Nanobody substitutions against a COX assembly mitochondrial protein

A phenylalanine on a target helix, touched by both the framework and CDR3 of the starting nanobody, is the most distinctive residue of this site. It belongs to the COX assembly mitochondrial protein of Triparma laevis, and the sequence shown may be just one domain. All structures and binding effects described here are computer predictions, with no laboratory measurement behind them.

Target: MSSAADRKDTGRDGRLNYSNQAEHALRKELSEIAKTACKENSVALGDCARKEGILVVFKCRKEKDALNSCLNVFTNEKAFEEYKQKRALELSQK

Starting nanobody: DVQLQESGGGLVQAGGSLRLSCAASGSISSLNAMGWWRQAPGKEREFVARILNDGSTLLADSVKGRFTISIDSAENTLALQMNRLKPEDTAVYYCFAVLRERYWGQGTQVTVSS

Predicted complex (target, then binder):
């Protein structure tokens, strides 16, 4: 988490907008953490998909929901917005 | 290769408190994330709380306001403070960490009697 995410556009009131590049970098970092943390759920869904074929949408809902719940633990939009605001505030108050 | 060891579990009456700790074999500051899952008998593993390397936290709705997750850098441990415990909090609690892989501890039993 030391890439372009540390650079932000300076705003006027402490509710600073990160650049699109910085936001994409932060989201990529969280996504990689989530993929690593949720690998078992991803493998379980893949196994189900191979077994069920085109019926995956109907037969693998439990596995899909488990994977999405796991991923959301790391990539939750509320937590991401709080993270952006914390980083922007720290830089503006130095 | 990260090794995790939980401690602090036990039996407690409803309304009570417990503090779980998780020691890591390497520096906790080098990990991307740490946290806790739990599993009650006959149920699937359930997310409890996690903390990222920037200090940001997330708690499951079922424990929000009652549990607090933190890192003690001096002791190199992850902690879970559990207050106002309920019988439905009874489970084996697993510490996890993320670096290049996800690592699990062996779990510690928490039993909340009514």
């Amino acid at each position: 988490m030391s890439s372009a995410a540390d650079r932000k556009d300076t705003g006027r009131d402490g509710r600073l907008n990160y650049s699109n590049q910085a936001e994409h970098a932060l989201r990529k970092e969280l996504s990689e953490i989530a993929k690593t943390a949720c690998k078992e759920n991803s493998v379980a869904l893949g196994d189900c998909a191979r077994k069920e074929g085109i019926l995956v949408v109907f037969k693998c809902r439990k596995e899909k929901d488990a994977l999405n719940s796991c991923l959301n633990v790391f990539t939750n939009e509320k937590a991401f917005e709080e993270y952006k605001q914390k980083r922007a505030l720290e830089l503006s108050q130095k | 290769d990260v090794q995790l060891q939980e401690s602090g579990g036990g039996l407690v009456q409803a309304g009570g408190s417990l503090r779980l700790s998780c020691a890591a074999s390497g520096s906790i500051s080098s990990l991307n994330a740490m946290g806790w899952w739990r599993q009650a008998p006959g149920k699937e593993r359930e997310f409890v709380a996690r903390i990222l390397n920037d200090g940001s936290t997330l708690l499951a709705d079922s424990v929000k306001g009652r549990f607090t997750i933190s890192i003690d850098s001096a002791e190199n441990t992850l902690a879970l403070q559990m207050n106002r415990l309920k019988p439905e909090d009874t489970a084996v609690y697993y510490c996890f960490a993320v670096l290049r892989e996800r690592y699990w501890g062996q779990g510690t039993q928490v039993t909340v009697s009514s």

Residues are numbered sequentially along each chain, without an antibody numbering scheme. The phenylalanine is target F74, and binder W37 and F96 initially rest against it. Binder F47, R50 and L58 gather around target V73, while binder E44 forms a salt bridge with target K62. Each mutant is made from and compared with the working design, meaning the best one so far.

Mutant 1. L to I at position 58, in CDR2, is predicted to weaken binding. The leucine lies against target V73, but with isoleucine the model cannot place the nanobody reliably. The two are equally large and similarly hydrophobic, so branching next to the backbone may be what fits poorly. The starting sequence remains the working design.

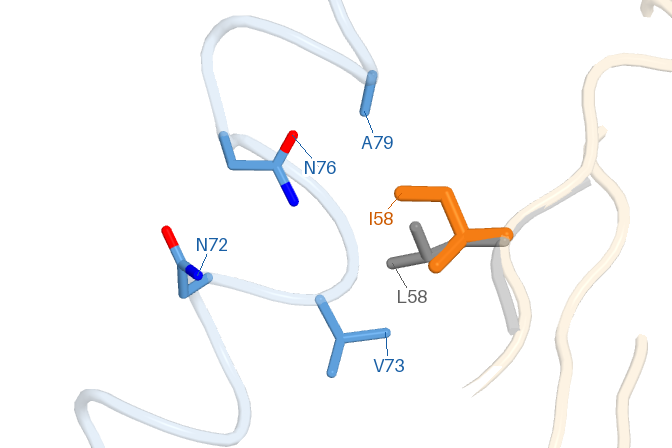
L to I at 58 near target V73 and N76, with the old side chain gray, the new one orange and target residues blue. Each close-up shows one of several predicted models, with close polar atoms joined by dashes; the text follows the consensus of the predictions, so the two can differ.

Mutant 2. With N to V at position 53 (CDR2) and R to V at position 102 (CDR3), predicted affinity is far lower. Binder N53 has no consistent contact, whereas R102 hydrogen-bonds to the backbone of target A37 and forms a salt bridge with target E40. Valine can do neither, which makes position 102 the likelier cause, though the mutant has no dependable binding geometry to inspect. Neither substitution is kept.

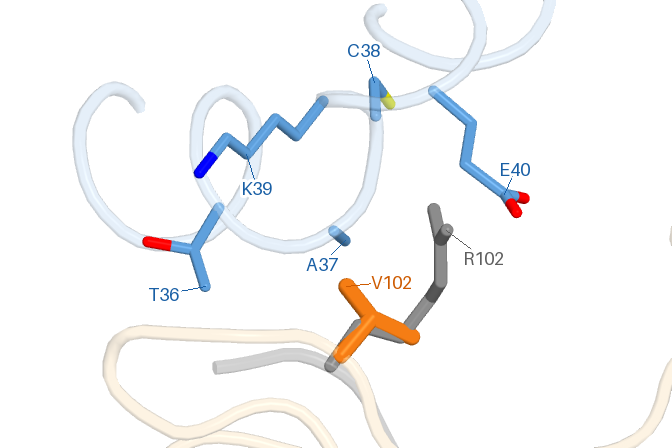
R to V at 102, overlaid on the working design's pose, near target A37 and E40.

Mutant 3. N to D at position 32 (CDR1) with L to V at position 58 scores far below the working design, and both are dropped. Binder N32 touches target I33 and L58 touches target V73, while the mutant's placement is uncertain. A charge beside a hydrophobic residue could be costly, as could a shorter, branched side chain at 58.

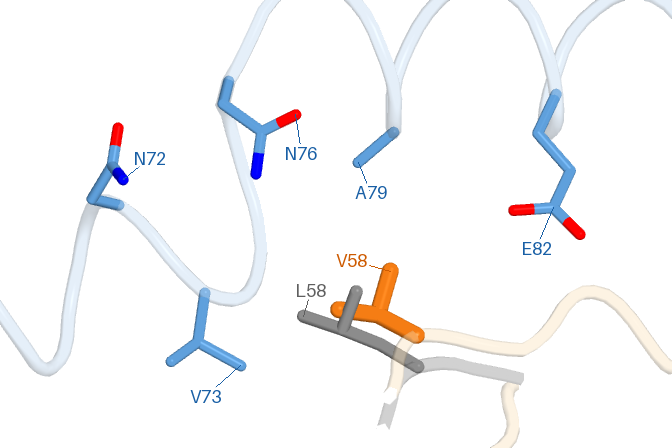
L to V at 58 near target V73, N76 and A79.

Mutant 4. D to Y at position 54, in CDR2, makes the modelled interaction stronger. The aspartate contacts only target Y83. Tyrosine keeps that contact and extends to target R87 and E90, probably because its broad ring can lie along their long side chains. This mutant becomes the working design.

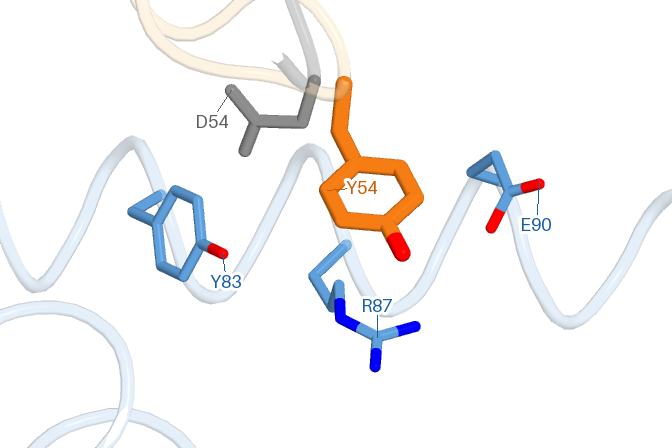
D to Y at 54 with target Y83, R87 and E90.

Mutant 5. Y to T at position 54 and T to N at position 57, both in CDR2, lower predicted affinity. Threonine at 54 touches target Y83 and K86 but no longer reaches R87 or E90, and binder L52 loses its contact with target F74. Position 57 only grazes target E82 with either side chain, so the missing ring is the more plausible cause. The working design is unchanged.

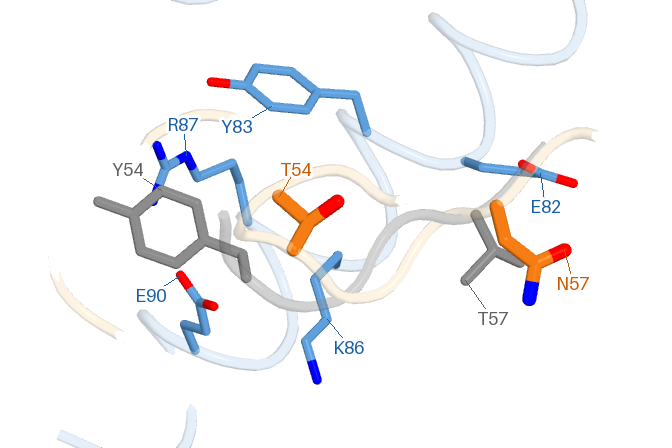
Y to T at 54 and T to N at 57 near target E82, Y83, K86, R87 and E90.

Mutant 6. The modelled interaction gets much weaker with R to I at position 50 (CDR2) and V to A at position 98 (CDR3). Binder R50 hydrogen-bonds to the backbone of target V73 and leans on V73 and F74, while binder V98 covers target T36 and A37. The mutant yields no trustworthy complex. Isoleucine cannot donate that hydrogen bond and alanine offers less surface, so either could be responsible, and neither is kept.

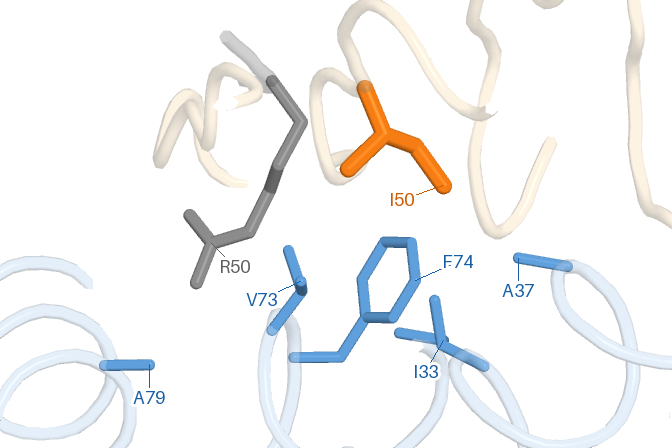
R to I at 50 near target V73 and F74.

Mutant 7. G to D at position 55 (CDR2) together with L to W at position 58 is predicted to strengthen binding. Tryptophan trades the leucine's contact with target V73 for a wider patch on target N76, K78 and A79. The aspartate only brushes target E82 and K86, much as the glycine brushes K86. The contacts point to the large ring, although neither substitution is tested alone. Both enter the working design.

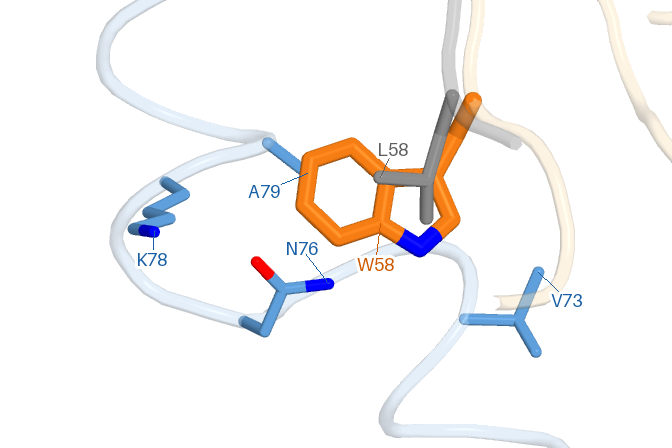
L to W at 58 with target V73, N76, K78 and A79.

Mutant 8. S to Y at position 56 (CDR2) with T to R at position 57 gives far lower predicted affinity. Binder S56 hydrogen-bonds to target E82 and nestles against Y83 and K86, of which tyrosine retains only Y83. Arginine at 57 finds no lasting partner. The nanobody shifts, pulling binder L52 off target F74 and binder Y54 off target Y83 and K86, which suggests the ring is too bulky for the serine's place. The pair is discarded.

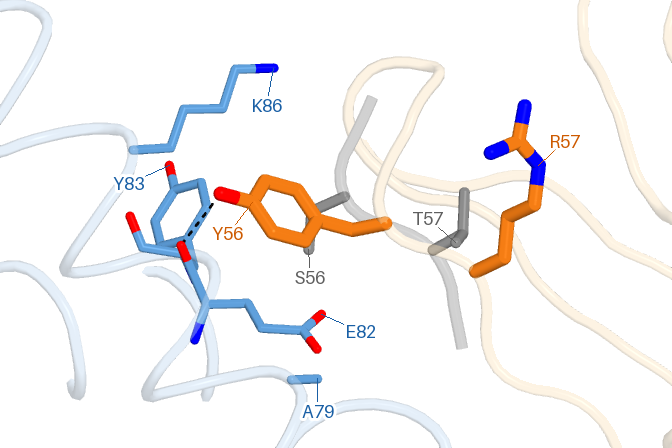
S to Y at 56 and T to R at 57 near target E82, Y83 and K86.

Mutant 9. R to L at position 50 with S to Y at position 56 is predicted to weaken binding sharply, and is not kept. The original side chains hydrogen-bond to the backbone of target V73 and to target E82, respectively. With both replaced, the model settles on no reliable arrangement. Losing these polar anchors is a reasonable explanation, but their shares cannot be separated.

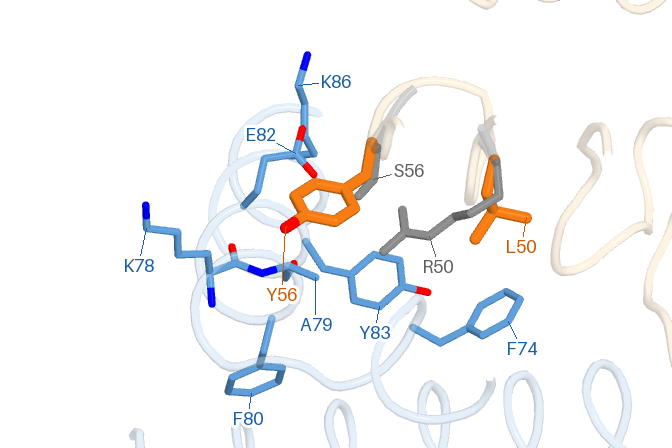
S to Y at 56 and R to L at 50, overlaid on the working design's pose, near target F74, E82, Y83 and K86.

Mutant 10. Combining D to E at position 55 with T to R at position 57 scores far below the working design. Glutamate loses the aspartate's faint contacts with target E82 and K86, and position 57 now skims target K78 instead of E82. Binder Y54 loses its hydrogen bond and packing with target R87, and binder S56 leaves target Y83. The longer side chains may unsettle the loop, since the main losses fall on their neighbors. Neither is carried forward.

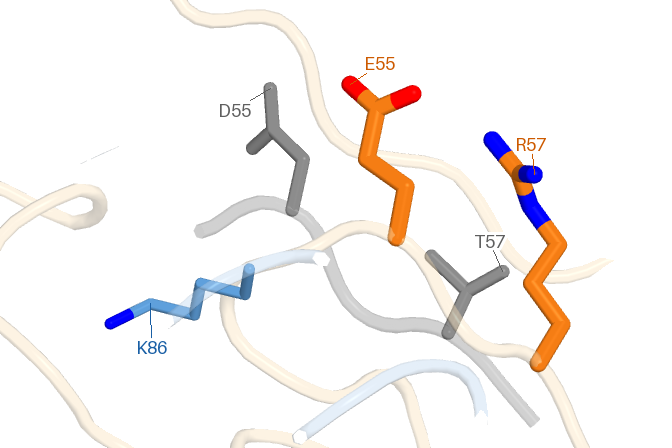
D to E at 55 and T to R at 57, shown with target K86.

Mutant 11. Predicted affinity is much lower with S to E at position 56 and L to N at position 99 (CDR3). Binder L99 hardly meets target T36, whereas S56 hydrogen-bonds to target E82. A glutamate at 56 would bring negative charge up to that acid, a plausible cause, though the mutant's pose is too uncertain to confirm it. The working design stands.

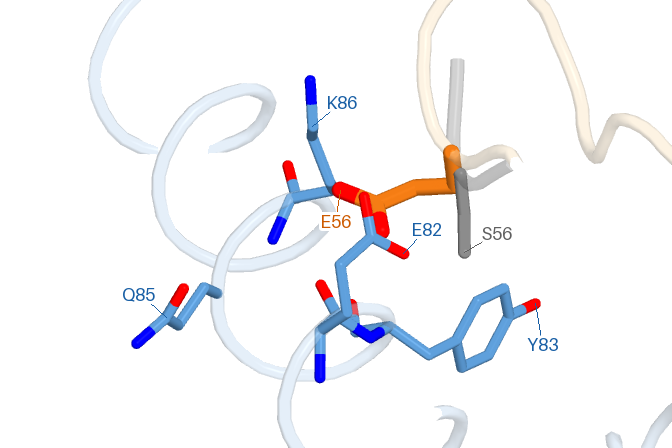
S to E at 56, overlaid on the working design's pose, near target E82, Y83 and K86.

Mutant 12. R to Y at position 102 makes the modelled interaction much weaker. Tyrosine rests on target T36 and A37 but gives up the arginine's salt bridge with target E40. Elsewhere, binder R45, F47 and W58 gain contacts with target A37, C70 and V73, respectively, while binder L52, Y54 and S56 lose contacts with target F74, K86 and E82. The charge pair seems to help hold the whole interface in register, and the arginine stays.

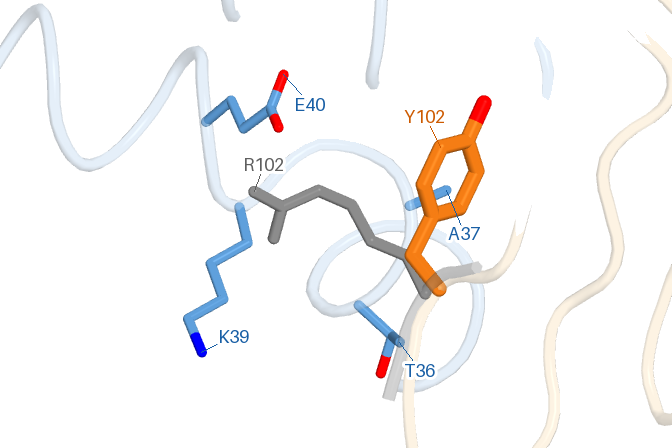
R to Y at 102 with target T36, A37 and E40.

Mutant 13. With N to K at position 53 and T to R at position 57, predicted affinity is higher. The asparagine has only glancing contact with target E29 and Y83, whereas lysine forms a salt bridge with E29. Binder D55 also gains a salt bridge with target K86. Arginine at 57 stays at the fringe of target E82, like the threonine, so the new charge pairs are the likelier source of the gain. Both substitutions join the working design.

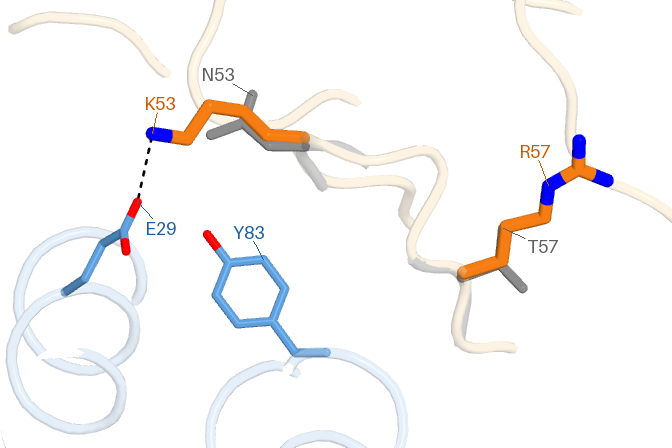
N to K at 53 and T to R at 57, shown with target E29 and Y83.

Mutant 14. S to G at position 56 with R to Y at position 57 scores far below the working design and is set aside. Glycine loses the serine's hold on target E82, Y83 and K86, while position 57 remains marginal. Binder K53 loses its salt bridge with target E29, binder D55 its backbone hydrogen bond with target K86, and binder W58 its contact with target K78. Removing the hydroxyl and adding flexibility may loosen the entire loop.

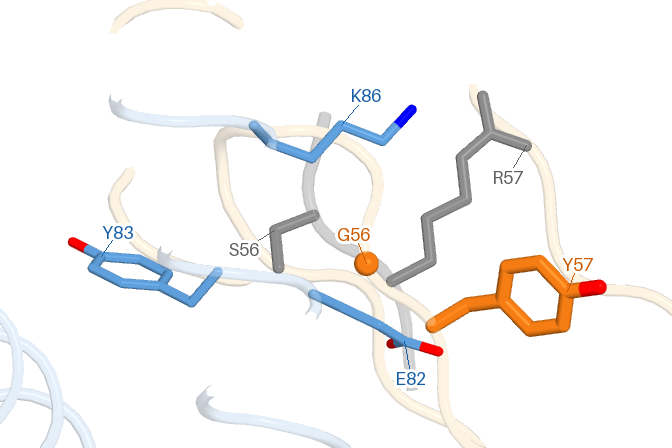
S to G at 56 and R to Y at 57 near target E82, Y83 and K86.

Mutant 15. The modelled interaction gets much weaker with Y to E at position 54 and L to I at position 99. Glutamate keeps contact with target Y83 and R87 but loses K86 and E90. It also lies near the like-charged target E29, whose salt bridge with binder K53 disappears. Position 99 just brushes target T36 either way, so lost ring surface and repulsion at 54 probably dominate. Neither substitution is retained.

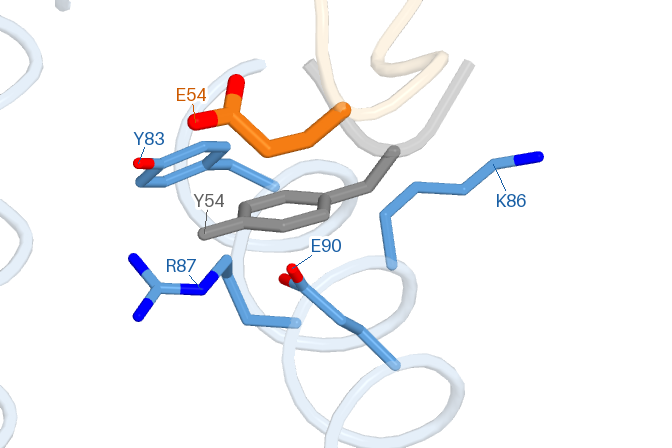
Y to E at 54 with target Y83, K86, R87 and E90.

Mutant 16. S to P at position 56 is predicted to weaken binding. Proline still touches target E82, Y83 and K86 but cannot hydrogen-bond to E82. Binder K53 loses its salt bridge with target E29, binder D55 its backbone hydrogen bond with target K86, and binder W58 its contact with target A79. Filling the space is apparently not enough, and proline's rigidity may also distort the loop. Serine stays.

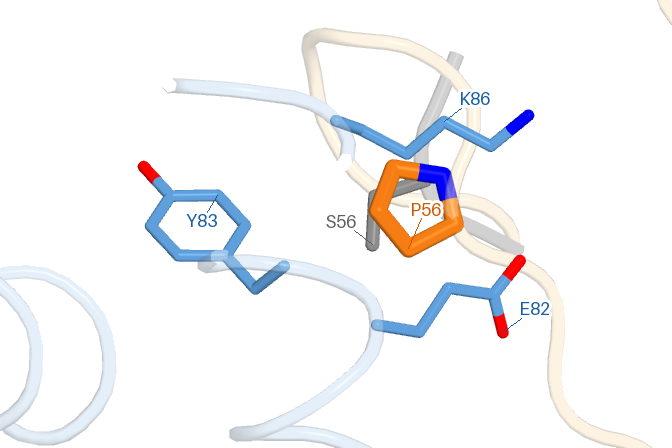
S to P at 56 with target E82, Y83 and K86.

Mutant 17. Y to V at position 54 lowers predicted affinity. Valine contacts target Y83, K86 and R87 but falls short of E90. Binder K53 again parts from target E29, and binder S56 from target Y83. This single substitution suggests that hydrophobicity alone cannot replace the tyrosine's reach, and the working design keeps Y54.

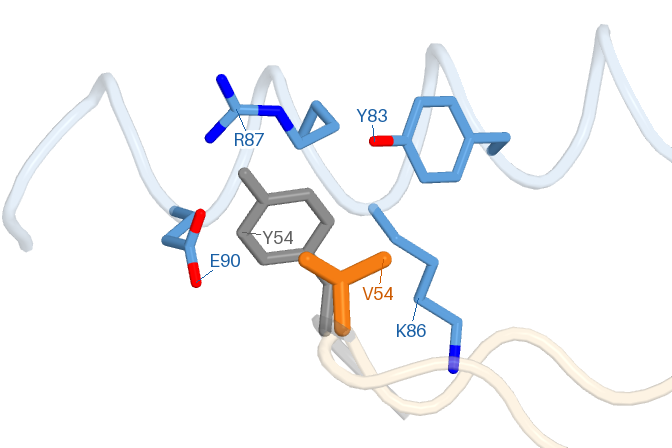
Y to V at 54 with target Y83, K86, R87 and E90.

Mutant 18. S to D at position 56 with V to L at position 98 scores below the working design and is not adopted. Aspartate still touches target Y83 but replaces the hydrogen bond to E82 with a close approach of like charges. Leucine at 98 adds target I33 to the valine's contacts with T36 and A37. Binder D55 loses its salt bridge with target K86, and binder F96 leaves target F74. Repulsion at 56 is a likely cause, while the leucine's own effect is unresolved.

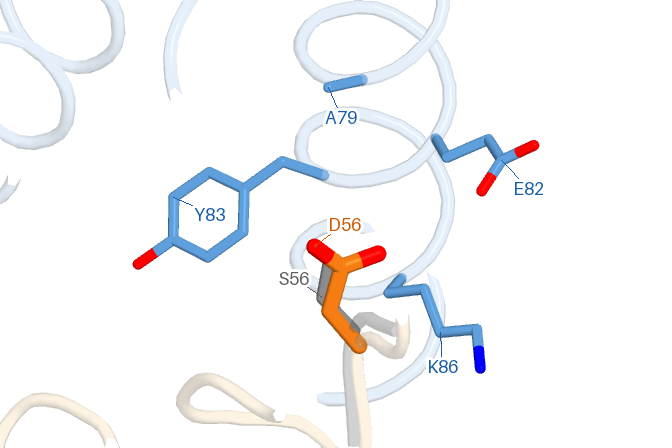
S to D at 56 with target E82, Y83 and K86.

The best design overall is mutant 13, which has a confidently modelled interface and far higher predicted affinity than the start. It carries K53, Y54, D55, R57 and W58, all in CDR2.

Final nanobody: DVQLQESGGGLVQAGGSLRLSCAASGSISSLNAMGWWRQAPGKEREFVARILKYDSRWLADSVKGRFTISIDSAENTLALQMNRLKPEDTAVYYCFAVLRERYWGQGTQVTVSS

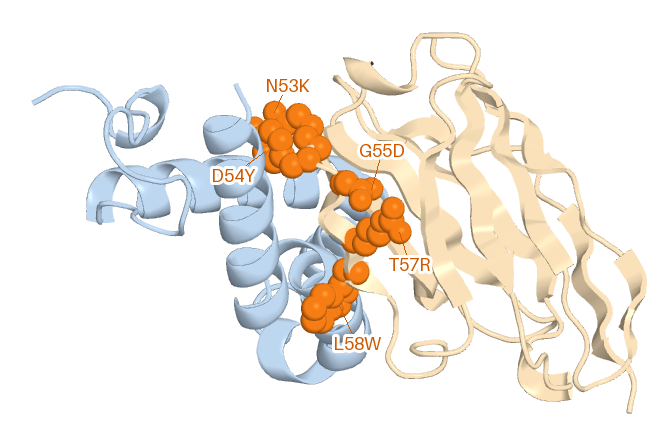
The whole final complex, with the target pale blue, the binder pale orange and side chains that differ from the start as orange spheres.

Against this target, the predictions favor a hydrophobic center held by well-matched polar contacts. Binder W37, F47, L52 and F96 cover target C70, V73 and F74, while binder N32 and V98 meet target I33, T36 and A37. Arginine is preferred at binder position 50, for the backbone of target V73, and at 102, for target E40. Binder E44 pairs with target K62.

In CDR2, the predictions favor tyrosine at 54, spanning target Y83, K86, R87 and E90, and serine at 56, small enough to fit while hydrogen-bonding to target E82. Lysine at 53 for target E29, aspartate at 55 for target K86 and tryptophan at 58 for target N76, K78 and A79 also look favorable, although each is introduced alongside another substitution. Positions 57 and 99 make little contact and show no clear preference.

The modelled results argue against smaller or acidic residues at 54, acidic, bulky, glycine or proline residues at 56, and isoleucine or valine at 58. They also disfavor uncharged replacements for the arginines at 50 and 102, though the evidence at 50 comes only from paired substitutions.